# Shaping a minibinder for a probable molybdenum cofactor guanylyltransferase

The target is a probable molybdenum cofactor guanylyltransferase from Chloroflexota.

Target sequence: MKRWRGCRGYFTILEISSIVLAGGKSSRFGHDKVFKTVGDQNLLDLVINCVAPLSRETILVTASKNTLVQSNKYPELKTVIDVYPGKGPLGGVYTGLLTSKSSFNLVVASDMPFLNTELLHHMIQVSAGFDLVVPRIGGLVEPLHAIYAKSCLEPMAHLLRRNELSIHRLFPMVSTRYMEADEIERFDPEHLSFFNVNTRADLSKAKEIARGMER

Starting binder: MPAPKRKVSAKEFYKVALGLGRAQGRKSVREFRRLVKKLRKLKGPEERARFLRREAKKLAKKLPRVRFIYRPIASFSDEQAIEFAKTLIEEYQ

The two are predicted to dock like this:
């Protein structure tokens, strides 16, 4: 019978970075929606606390200095300002990928209070061999709940130079794995991961959903 | 072609498991706390390792959102399970 002596095992985790996109001034909530609360946490905290343990670093991409105030709360958080202001999500994702130290990156919006860690982990697990893994439900994609490899940088730079700003234009330019509804529903049967808070009605619904999850 | 992985210490793996458990809500936190409390009541490292793996298998079924953490714990070698159980006991507040 072997006894524990002198050997040390090691443990493994996935090598990825997380990129959180905080939107600009165009939100119908106004500029501070990420600080609105759902349950006992604000929207930004819910997102960061979900993705940070999955990754070696977490990068917050913002359009404004006001969001930078939250970086003191998270000493491991790196906050950067979008280098292509006014060029939509494409500029934000590009900025995050430029900053990232990882080949594969989880990209999420800052207004998704119900992210599912098992789904996110699965998306990372199936990302090898692809440049992009993106959910597609009923023909609708979720480009701000997706895995982007750094190999997307050159195609994105091409699109940015041409001012072709729809991020969907990237998908045929790279090796894209579409994750369909049946694969997603193995982990998240209600699609709660993709719920965004854009309006006061969305916030009220999010609070109702959060109360139900406490049971 | 597998996703990239990195080697980490037991303490670093613990921080990941704790953070993911907290992110998934109160039930996940309660089950993690209960696991550590029961580990502390066991006397030997081998008994702790067997208990840890057995409970991790149960928790992987019970807590699907963090199944990807508990399933590997259930498959730990004796050396890994002994080291991780020790880390849980020492680090958990």
């Amino acid at each position: 019978m072997k006894r524990w002596r002198g050997c040390r095992g090691y443990f493994t985790i996935l090598e990825i970075s997380s990129i959180v996109l905080a939107g600009g001034k165009s939100s119908r909530f106004g500029h501070d929606k990420v600080f609105k609360t759902v349950g006992d946490q604000n929207l930004l905290d819910l997102v960061i606390n979900c993705v940070a343990p999955l990754s070696r670093e977490t990068i917050l991409v913002t359009a404004s200095k006001n969001t930078l105030v939250q970086s003191n709360k998270y000493p491991e958080l790196k906050t950067v300002i979008d280098v292509y202001p006014g060029k939509g999500p494409l500029g934000g994702v590009y900025t995050g990928l430029l900053t990232s130290k990882s080949s594969f990156n989880l990209v999420v919006a800052s207004d998704m209070p119900f992210l599912n860690t098992e789904l996110l982990h699965h998306m990372i697990q199936v990302s090898a061999g692809f440049d992009l893994v993106v959910p597609r439900i009923g023909g609708l994609v979720e480009p701000l709940h997706a895995i982007y490899a750094k190999s997307c940088l050159e195609p994105m730079a091409h699109l940015l130079r041409r001012n072709e700003l729809s991020i969907h234009r990237l998908f045929p330019m790279v090796s894209t794995r579409y994750m369909e509804a049946d694969e997603i529903e193995r982990f998240d049967p209600e699609h709660l991961s993709f719920f965004n808070v854009n309006t006061r009605a969305d916030l009220s619904k999010a609070k109702e959903i959060a109360r139900g999850m406490e049971r | 072609m597998p996703a990239p992985k990195r080697k980490v210490s037991a303490k670093e793996f613990y921080k990941v498991a704790l953070g993911l458990g907290r992110a998934q809500g109160r039930k996940s936190v309660r089950e993690f706390r209960r696991l550590v409390k029961k580990l502390r009541k066991l006397k030997g490292p081998e008994e702790r390792a067997r208990f840890l793996r057995r409970e991790a298998k149960k928790l992987a079924k019970k807590l699907p959102r963090v199944r990807f953490i508990y399933r590997p714990i259930a498959s730990f070698s004796d050396e890994q399970a002994i080291e991780f159980a020790k880390t849980l006991i020492e680090e958990y507040q």

All structures and effects on binding here are computed predictions, plausible guesses rather than measurements.

## Candidate 1: Arg6Lys, Gly19Leu, Arg26His

With Arg6Lys, Gly19Leu and Arg26His, the binder heavily underperforms the starting design in silico. The starting design remains the template, the best version so far, on which each new candidate is built.

The binder's Arg6 sits in a strand, where it makes a backbone hydrogen bond with the target's Ile13 and rests against it. Binder Gly19, in the first helix, grazes target Asn49 and Pro53, while binder Arg26, in the second, just reaches target Glu214. The candidate cannot be placed reliably on the target. Leucine may crowd a space that glycine leaves open, but the three effects cannot be separated.

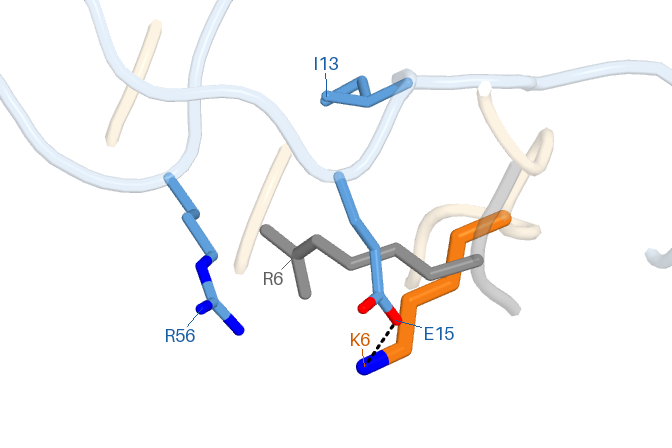
Arg6Lys near target Ile13, Glu15 and Arg56, with the old side chain in gray, the new one in orange and target residues in blue. The close-ups each come from a single predicted structure, whose polar contacts are dashed; the description keeps to bonds found in a majority of the models.

## Candidate 2: Ala10Met, Phe68Thr, Glu79Trp

Combining Ala10Met, Phe68Thr and Glu79Trp gives a far poorer predicted binder, and the template stays.

The binder's Ala10 and Glu79 have no consistent contact with the target. Its Phe68, in the fourth helix, lies against target Leu54, Thr117, Glu118 and His121. No convincing complex emerges for the candidate. Losing the ring is a natural suspect, since a small, polar threonine covers much less surface, although the other changes could contribute.

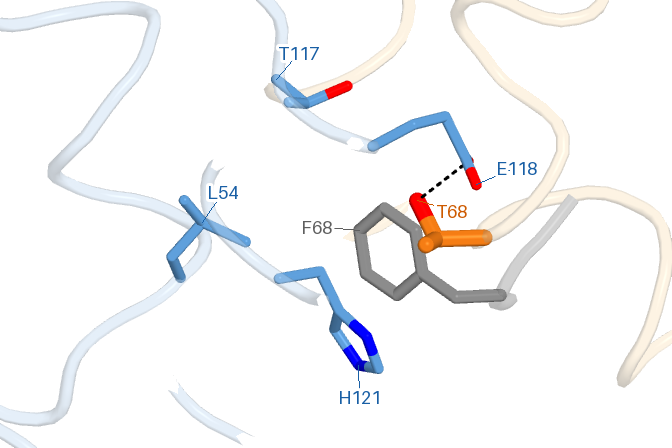
Phe68Thr among target Leu54, Thr117, Glu118 and His121.

## Candidate 3: Pro4Lys, Gln24Gly

The pair Pro4Lys and Gln24Gly underperforms the template in silico and is dropped.

In the binder's opening loop, Lys4 keeps the backbone hydrogen bond that proline makes with target Glu15. In the first helix, Gly24 loses glutamine's contact with target Thr117. New contacts, from binder Val8 to target Thr12 and binder Arg26 to target Glu214, evidently do not compensate. Removing a proline and adding a glycine both tend to loosen a backbone, which may be part of the cost.

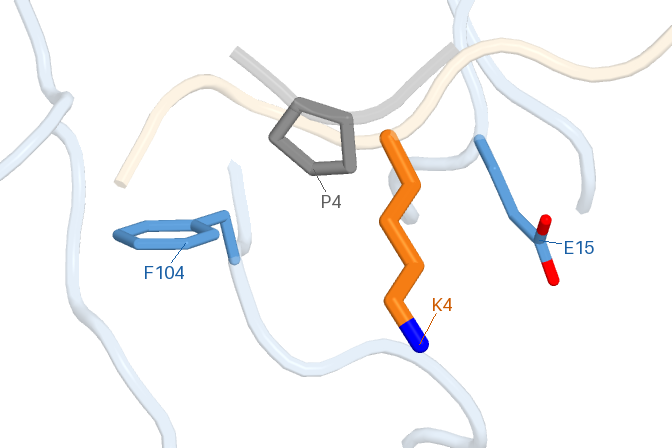
Pro4Lys beside target Glu15 and Phe104.

## Candidate 4: Arg6His, Ser9Trp

Arg6His with Ser9Trp makes a much poorer predicted binder, so neither is kept.

Binder Arg6 pairs with target Ile13, while binder Ser9, in the loop after the strand, has no lasting partner. The candidate's position on the target is too uncertain to read new contacts from. Either change might disturb the strand pairing, histidine from within and the bulky tryptophan from its end.

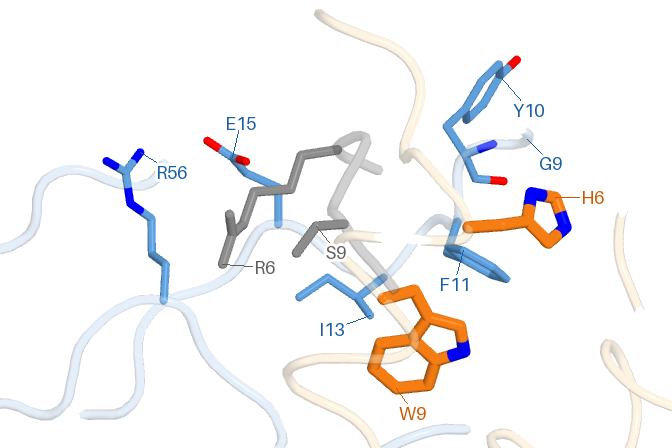
Arg6His and Ser9Trp overlaid on the template's pose, near target Tyr10, Phe11, Ile13, Glu15 and Arg56.

## Candidate 5: Glu79Lys

On its own, Glu79Lys performs about level with the template in silico and is not adopted.

Glutamate at this spot in the binder's fifth helix does not engage the target, whereas lysine leans on target Tyr10. Lysine's long chain can lie comfortably along an aromatic ring, but the added contact and reversed charge bring no clear net benefit.

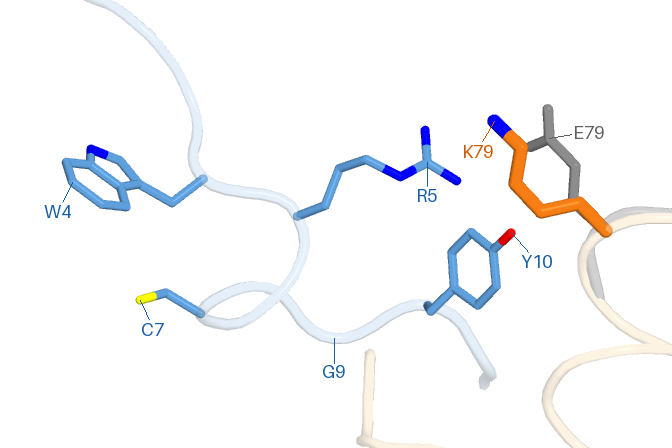
Glu79Lys with target Trp4, Arg5, Cys7, Gly9 and Tyr10.

## Candidate 6: Gln24Gly, Ile82Glu, Phe84Leu

Together, Gln24Gly, Ile82Glu and Phe84Leu leave predicted binding essentially unchanged, and the template stands.

Binder Gly24 again gives up target Thr117. In the binder's fifth helix, position 82 stays out of contact, while Leu84 meets target Phe11, which the old phenylalanine does not consistently do. Binder Ala3 also reaches target Ile124, and binder Arg6 comes near the similarly charged target Arg56. Gains and losses may cancel. Gln24 is at least dispensable in this combination, so it cannot simply be blamed for candidate 3.

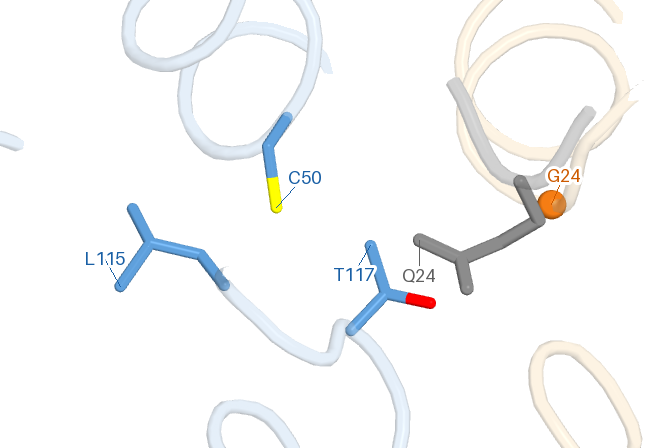
Gln24Gly near target Cys50, Leu115 and Thr117.

## Candidate 7: Ala3Pro, Lys5Thr

Ala3Pro and Lys5Thr yield a better predicted binder, which becomes the new template.

In the binder's opening loop, Ala3 touches target Leu14, whereas Pro3 settles against the target's helical Ile124 and Gln125. In the binder's strand, Thr5 retains lysine's contact with target Ile13 and adds Leu14. Proline restricts the backbone and threonine's branched side chain favors strands, so the pair may hold this segment in a shape that suits the target. Neither can be credited alone.

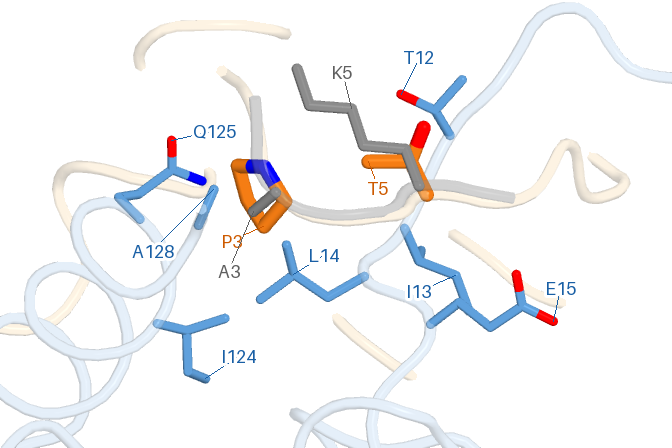
Ala3Pro and Lys5Thr alongside target Ile13, Leu14, Ile124, Gln125 and Ala128.

## Candidate 8: Val16Ile

Val16Ile outperforms the template in silico and is carried forward.

From the binder's first helix, valine touches target Ile13. Isoleucine, one carbon larger, keeps that contact and also reaches target Pro53. The likely benefit is a fuller hydrophobic fit between the target's strand and a neighboring helix. Elsewhere, binder Arg6 comes to rest on target Arg56, and binder Pro3 lets go of target Ile124.

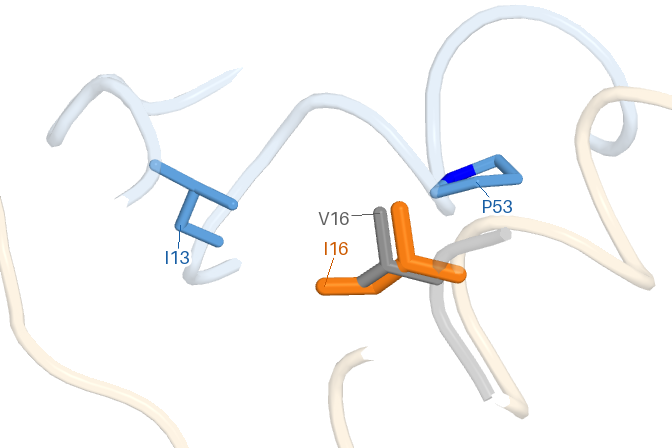
Val16Ile with target Ile13 and Pro53.

## Candidate 9: Arg71Glu

The charge reversal Arg71Glu produces a poorer predicted binder and is set aside.

Neither side chain at this position in the fourth helix holds a contact with the target, so there is no direct explanation. The differences lie elsewhere: binder Pro3, Pro4 and Arg6 lose their packing against target Gln125, Phe104 and Arg56, respectively. Meanwhile binder Arg6 and Arg22 gain hydrogen bonds to target Pro53 and Gln41, and binder Ala23 meets target Asn49. An indirect effect on the binder's shape is possible.

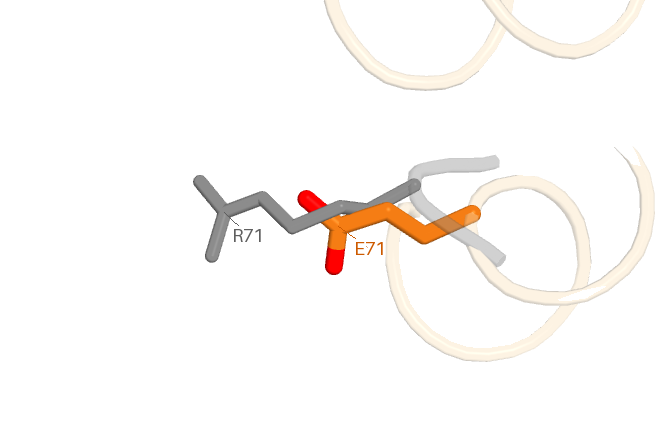
Arg71Glu, with no target residue close enough to draw.

## Candidate 10: Pro2Ser, Gln24His, Phe68Ser

The candidate carrying Pro2Ser, Gln24His and Phe68Ser underperforms by a wide margin in silico, leaving the template in place.

Binder position 2 skims target Ala128 either way. Binder His24 stays against target Thr117 and hydrogen bonds to it, replacing glutamine's bond to the backbone of target Leu115.

Binder Ser68 adds a hydrogen bond to target Glu118, but of the ring's packing partners it keeps only His121. Nearby, binder Arg65 loses its hold on target Asn116, Thr117 and Glu118. This suggests that a polar bond is a poor substitute for the ring's broad surface, though the serine is not isolated here.

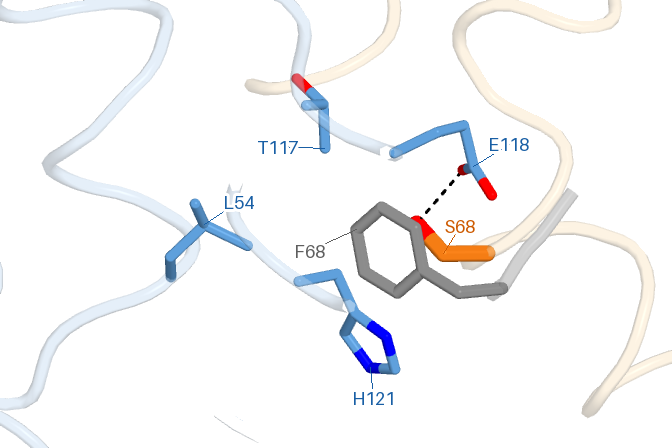
Phe68Ser facing target Leu54, Thr117, Glu118 and His121.

## Candidate 11: Pro3Trp, Arg30Phe

Introducing Pro3Trp and Arg30Phe results in a far poorer predicted binder, and both are discarded.

The template's Pro3 sits against target Leu14, Gln125 and Ala128. Tryptophan leaves Gln125, spreads onto target Ile16, Phe104, Ile124 and Ser127, and hydrogen bonds to the backbone of target Glu15. Binder Pro4 loses target Phe104 in the process. Position 30, in the binder's second helix, stays off the target.

The wider footprint does not explain the drop. Tryptophan may displace the loop, or phenylalanine may suit the binder's helix badly.

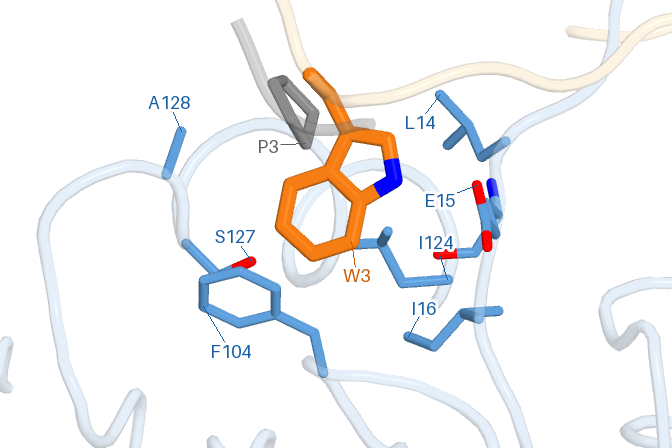
Pro3Trp among target Leu14, Glu15, Ile16, Phe104, Ile124, Ser127 and Ala128.

## Candidate 12: Arg65Phe

Arg65Phe alone severely underperforms in silico, so the template keeps its arginine.

Binder Arg65, in the loop before the fourth helix, lies along target Asn116 and uses its backbone to hydrogen bond with target Thr117 and Glu118. With phenylalanine, the binder finds no dependable placement. Phenylalanine has the same backbone groups, so the side chain presumably matters by letting the loop sit where those bonds can form. A rigid ring may not fit where a flexible, polar arginine does.

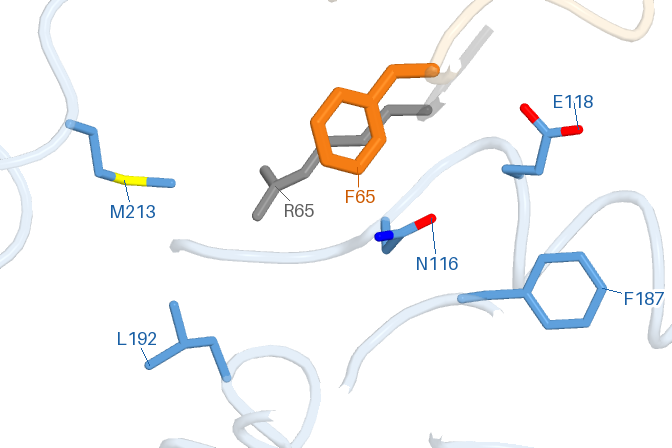
Arg65Phe near target Asn116, Glu118, Phe187, Leu192 and Met213.

## Candidate 13: Phe13Asn, Leu20Phe, Phe68Leu

Phe13Asn, Leu20Phe and Phe68Leu add up to a much poorer predicted binder, and none is retained.

All three alter hydrophobic contacts. In the binder's first helix, Phe13 covers target Phe11 and Ile13, and Leu20 fits against target Pro53, Leu54 and Thr117. Binder Phe68 shares the last two partners. The new complex is too uncertain to interpret, but one change adds polarity, one adds bulk and one removes a ring, and any of them could spoil a close fit.

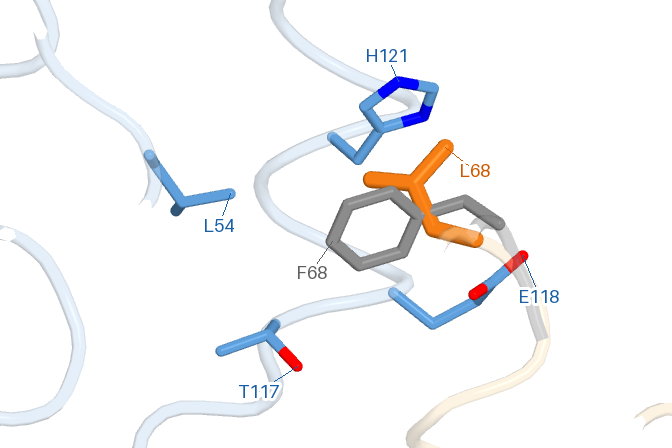
Phe68Leu overlaid on the template's pose, with target Leu54, Thr117, Glu118 and His121.

## Candidate 14: Pro2Ser, Pro72Glu, Glu83Leu

With Pro2Ser, Pro72Glu and Glu83Leu, the candidate outperforms the template in silico and takes its place.

In the binder's fifth helix, Glu83 has no regular partner, but Leu83 nestles against target Tyr10 and Phe11, a good chemical match for two aromatic rings. Binder Glu72 only brushes target Thr12, though replacing a proline may help the fourth helix. Binder Ser2 still skims target Ala128, which binder Met1 now contacts. The leucine offers the most visible explanation, but the gain belongs to the trio.

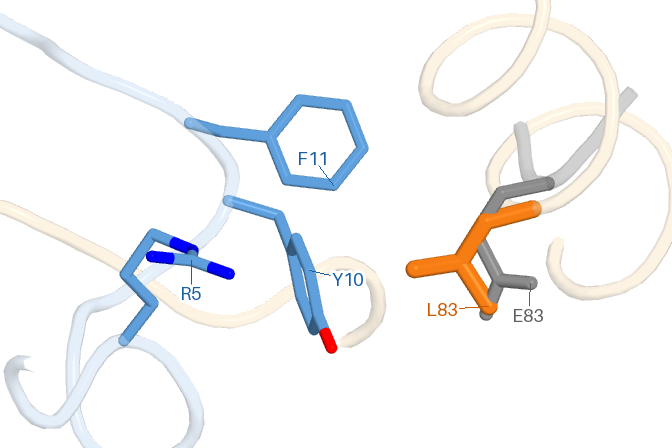
Glu83Leu beside target Arg5, Tyr10 and Phe11.

## Candidate 15: Phe68Thr

Tried by itself, Phe68Thr gives a far poorer predicted binder and is rejected.

Like serine earlier, threonine adds a hydrogen bond to target Glu118 and keeps His121, while giving up packing against target Leu54, Thr117 and Glu118. Binder Arg65 loses its backbone bond to target Glu118, and binder Arg26 its packing against target Glu214. A new contact between binder Ile82 and target Trp4 does not rescue it.

This isolates position 68. The ring probably both covers the patch and helps keep the neighboring binder loop seated.

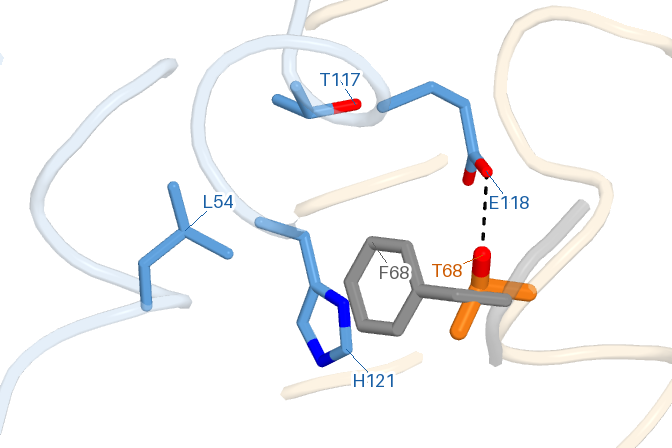
Phe68Thr with target Leu54, Thr117, Glu118 and His121.

## Candidate 16: Gln80Phe

Gln80Phe underperforms in silico, and the template is unchanged.

From the binder's fifth helix, Gln80 hydrogen bonds to the backbone of target Tyr10 and touches target Phe11. Phenylalanine contacts target Gly9, Tyr10 and Phe11, but its ring cannot make that bond, which may account for the loss. Contacts also shift at the binder's N terminus, where Pro3 trades target Leu14 and Gln125 for Phe104, so the cause may not be purely local.

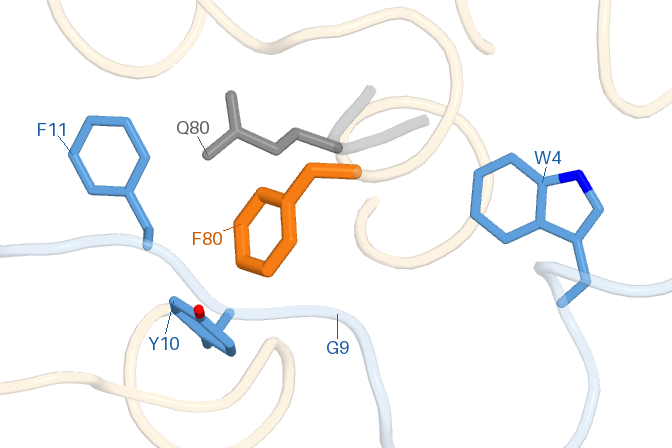
Gln80Phe near target Trp4, Gly9, Tyr10 and Phe11.

## Candidate 17: Arg26His

Arg26His roughly matches the template in silico and is not taken up.

In the binder's second helix, Arg26 lies against target Glu214 and forms a salt bridge with it. Histidine keeps the contact without the bridge, suggesting that the charge pair contributes little. It also hints that candidate 1 suffers from its other changes, although the template differs.

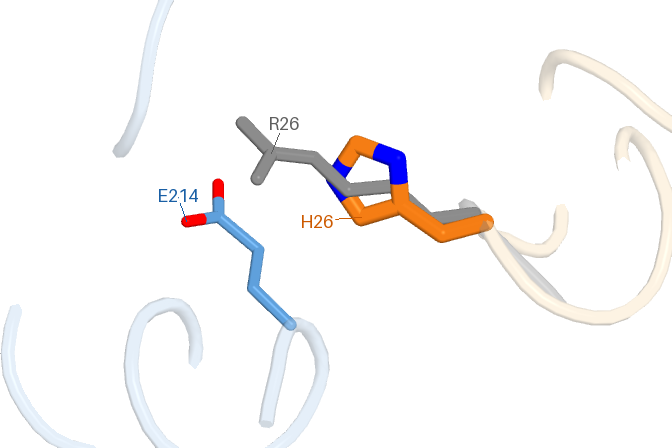
Arg26His next to target Glu214.

## The resulting design

The best design overall is candidate 14, a far better predicted binder than the start, with a confidently modelled interface. It carries Pro2Ser, Ala3Pro, Lys5Thr, Val16Ile, Pro72Glu and Glu83Leu.

Final binder: MSPPTRKVSAKEFYKIALGLGRAQGRKSVREFRRLVKKLRKLKGPEERARFLRREAKKLAKKLPRVRFIYREIASFSDEQAILFAKTLIEEYQ

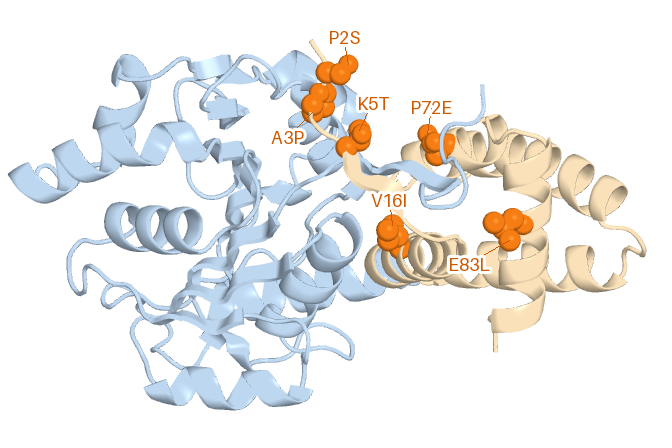
The whole final complex, with the target in pale blue, the binder in pale orange and side chains that differ from the start as orange spheres.

## What this target wants from a binder

The predictions favor a binder that pairs with the target's strand, using backbone hydrogen bonds from binder positions 4, 6 and 8 to target Glu15, Ile13 and Phe11. Proline at 3 together with threonine at 5 suits this segment.

They also favor well-fitted hydrophobic side chains around that pairing. Binder Ile16 spans target Ile13 and Pro53 better than valine does, and binder Leu20 continues onto target Leu54 and Thr117. Binder Phe13, Phe76, Leu83 and Phe84 gather around target Phe11, although none is tested alone. Beside them, binder position 80 does better with a hydrogen-bonding glutamine than with another ring.

The strongest preferences lie near target Leu54 and the stretch from Asn116 to His121. Here the predictions favor an aromatic Phe68 on the binder, with Arg65 in the loop that bonds to that stretch. They argue against small polar residues at 68, phenylalanine at 65 and glutamate at 71, even though 71 lies off the interface. Nor do they reward contact for its own sake: candidates with large aromatics at 3 or 80 touch more target residues from those positions, yet are poorer predicted binders.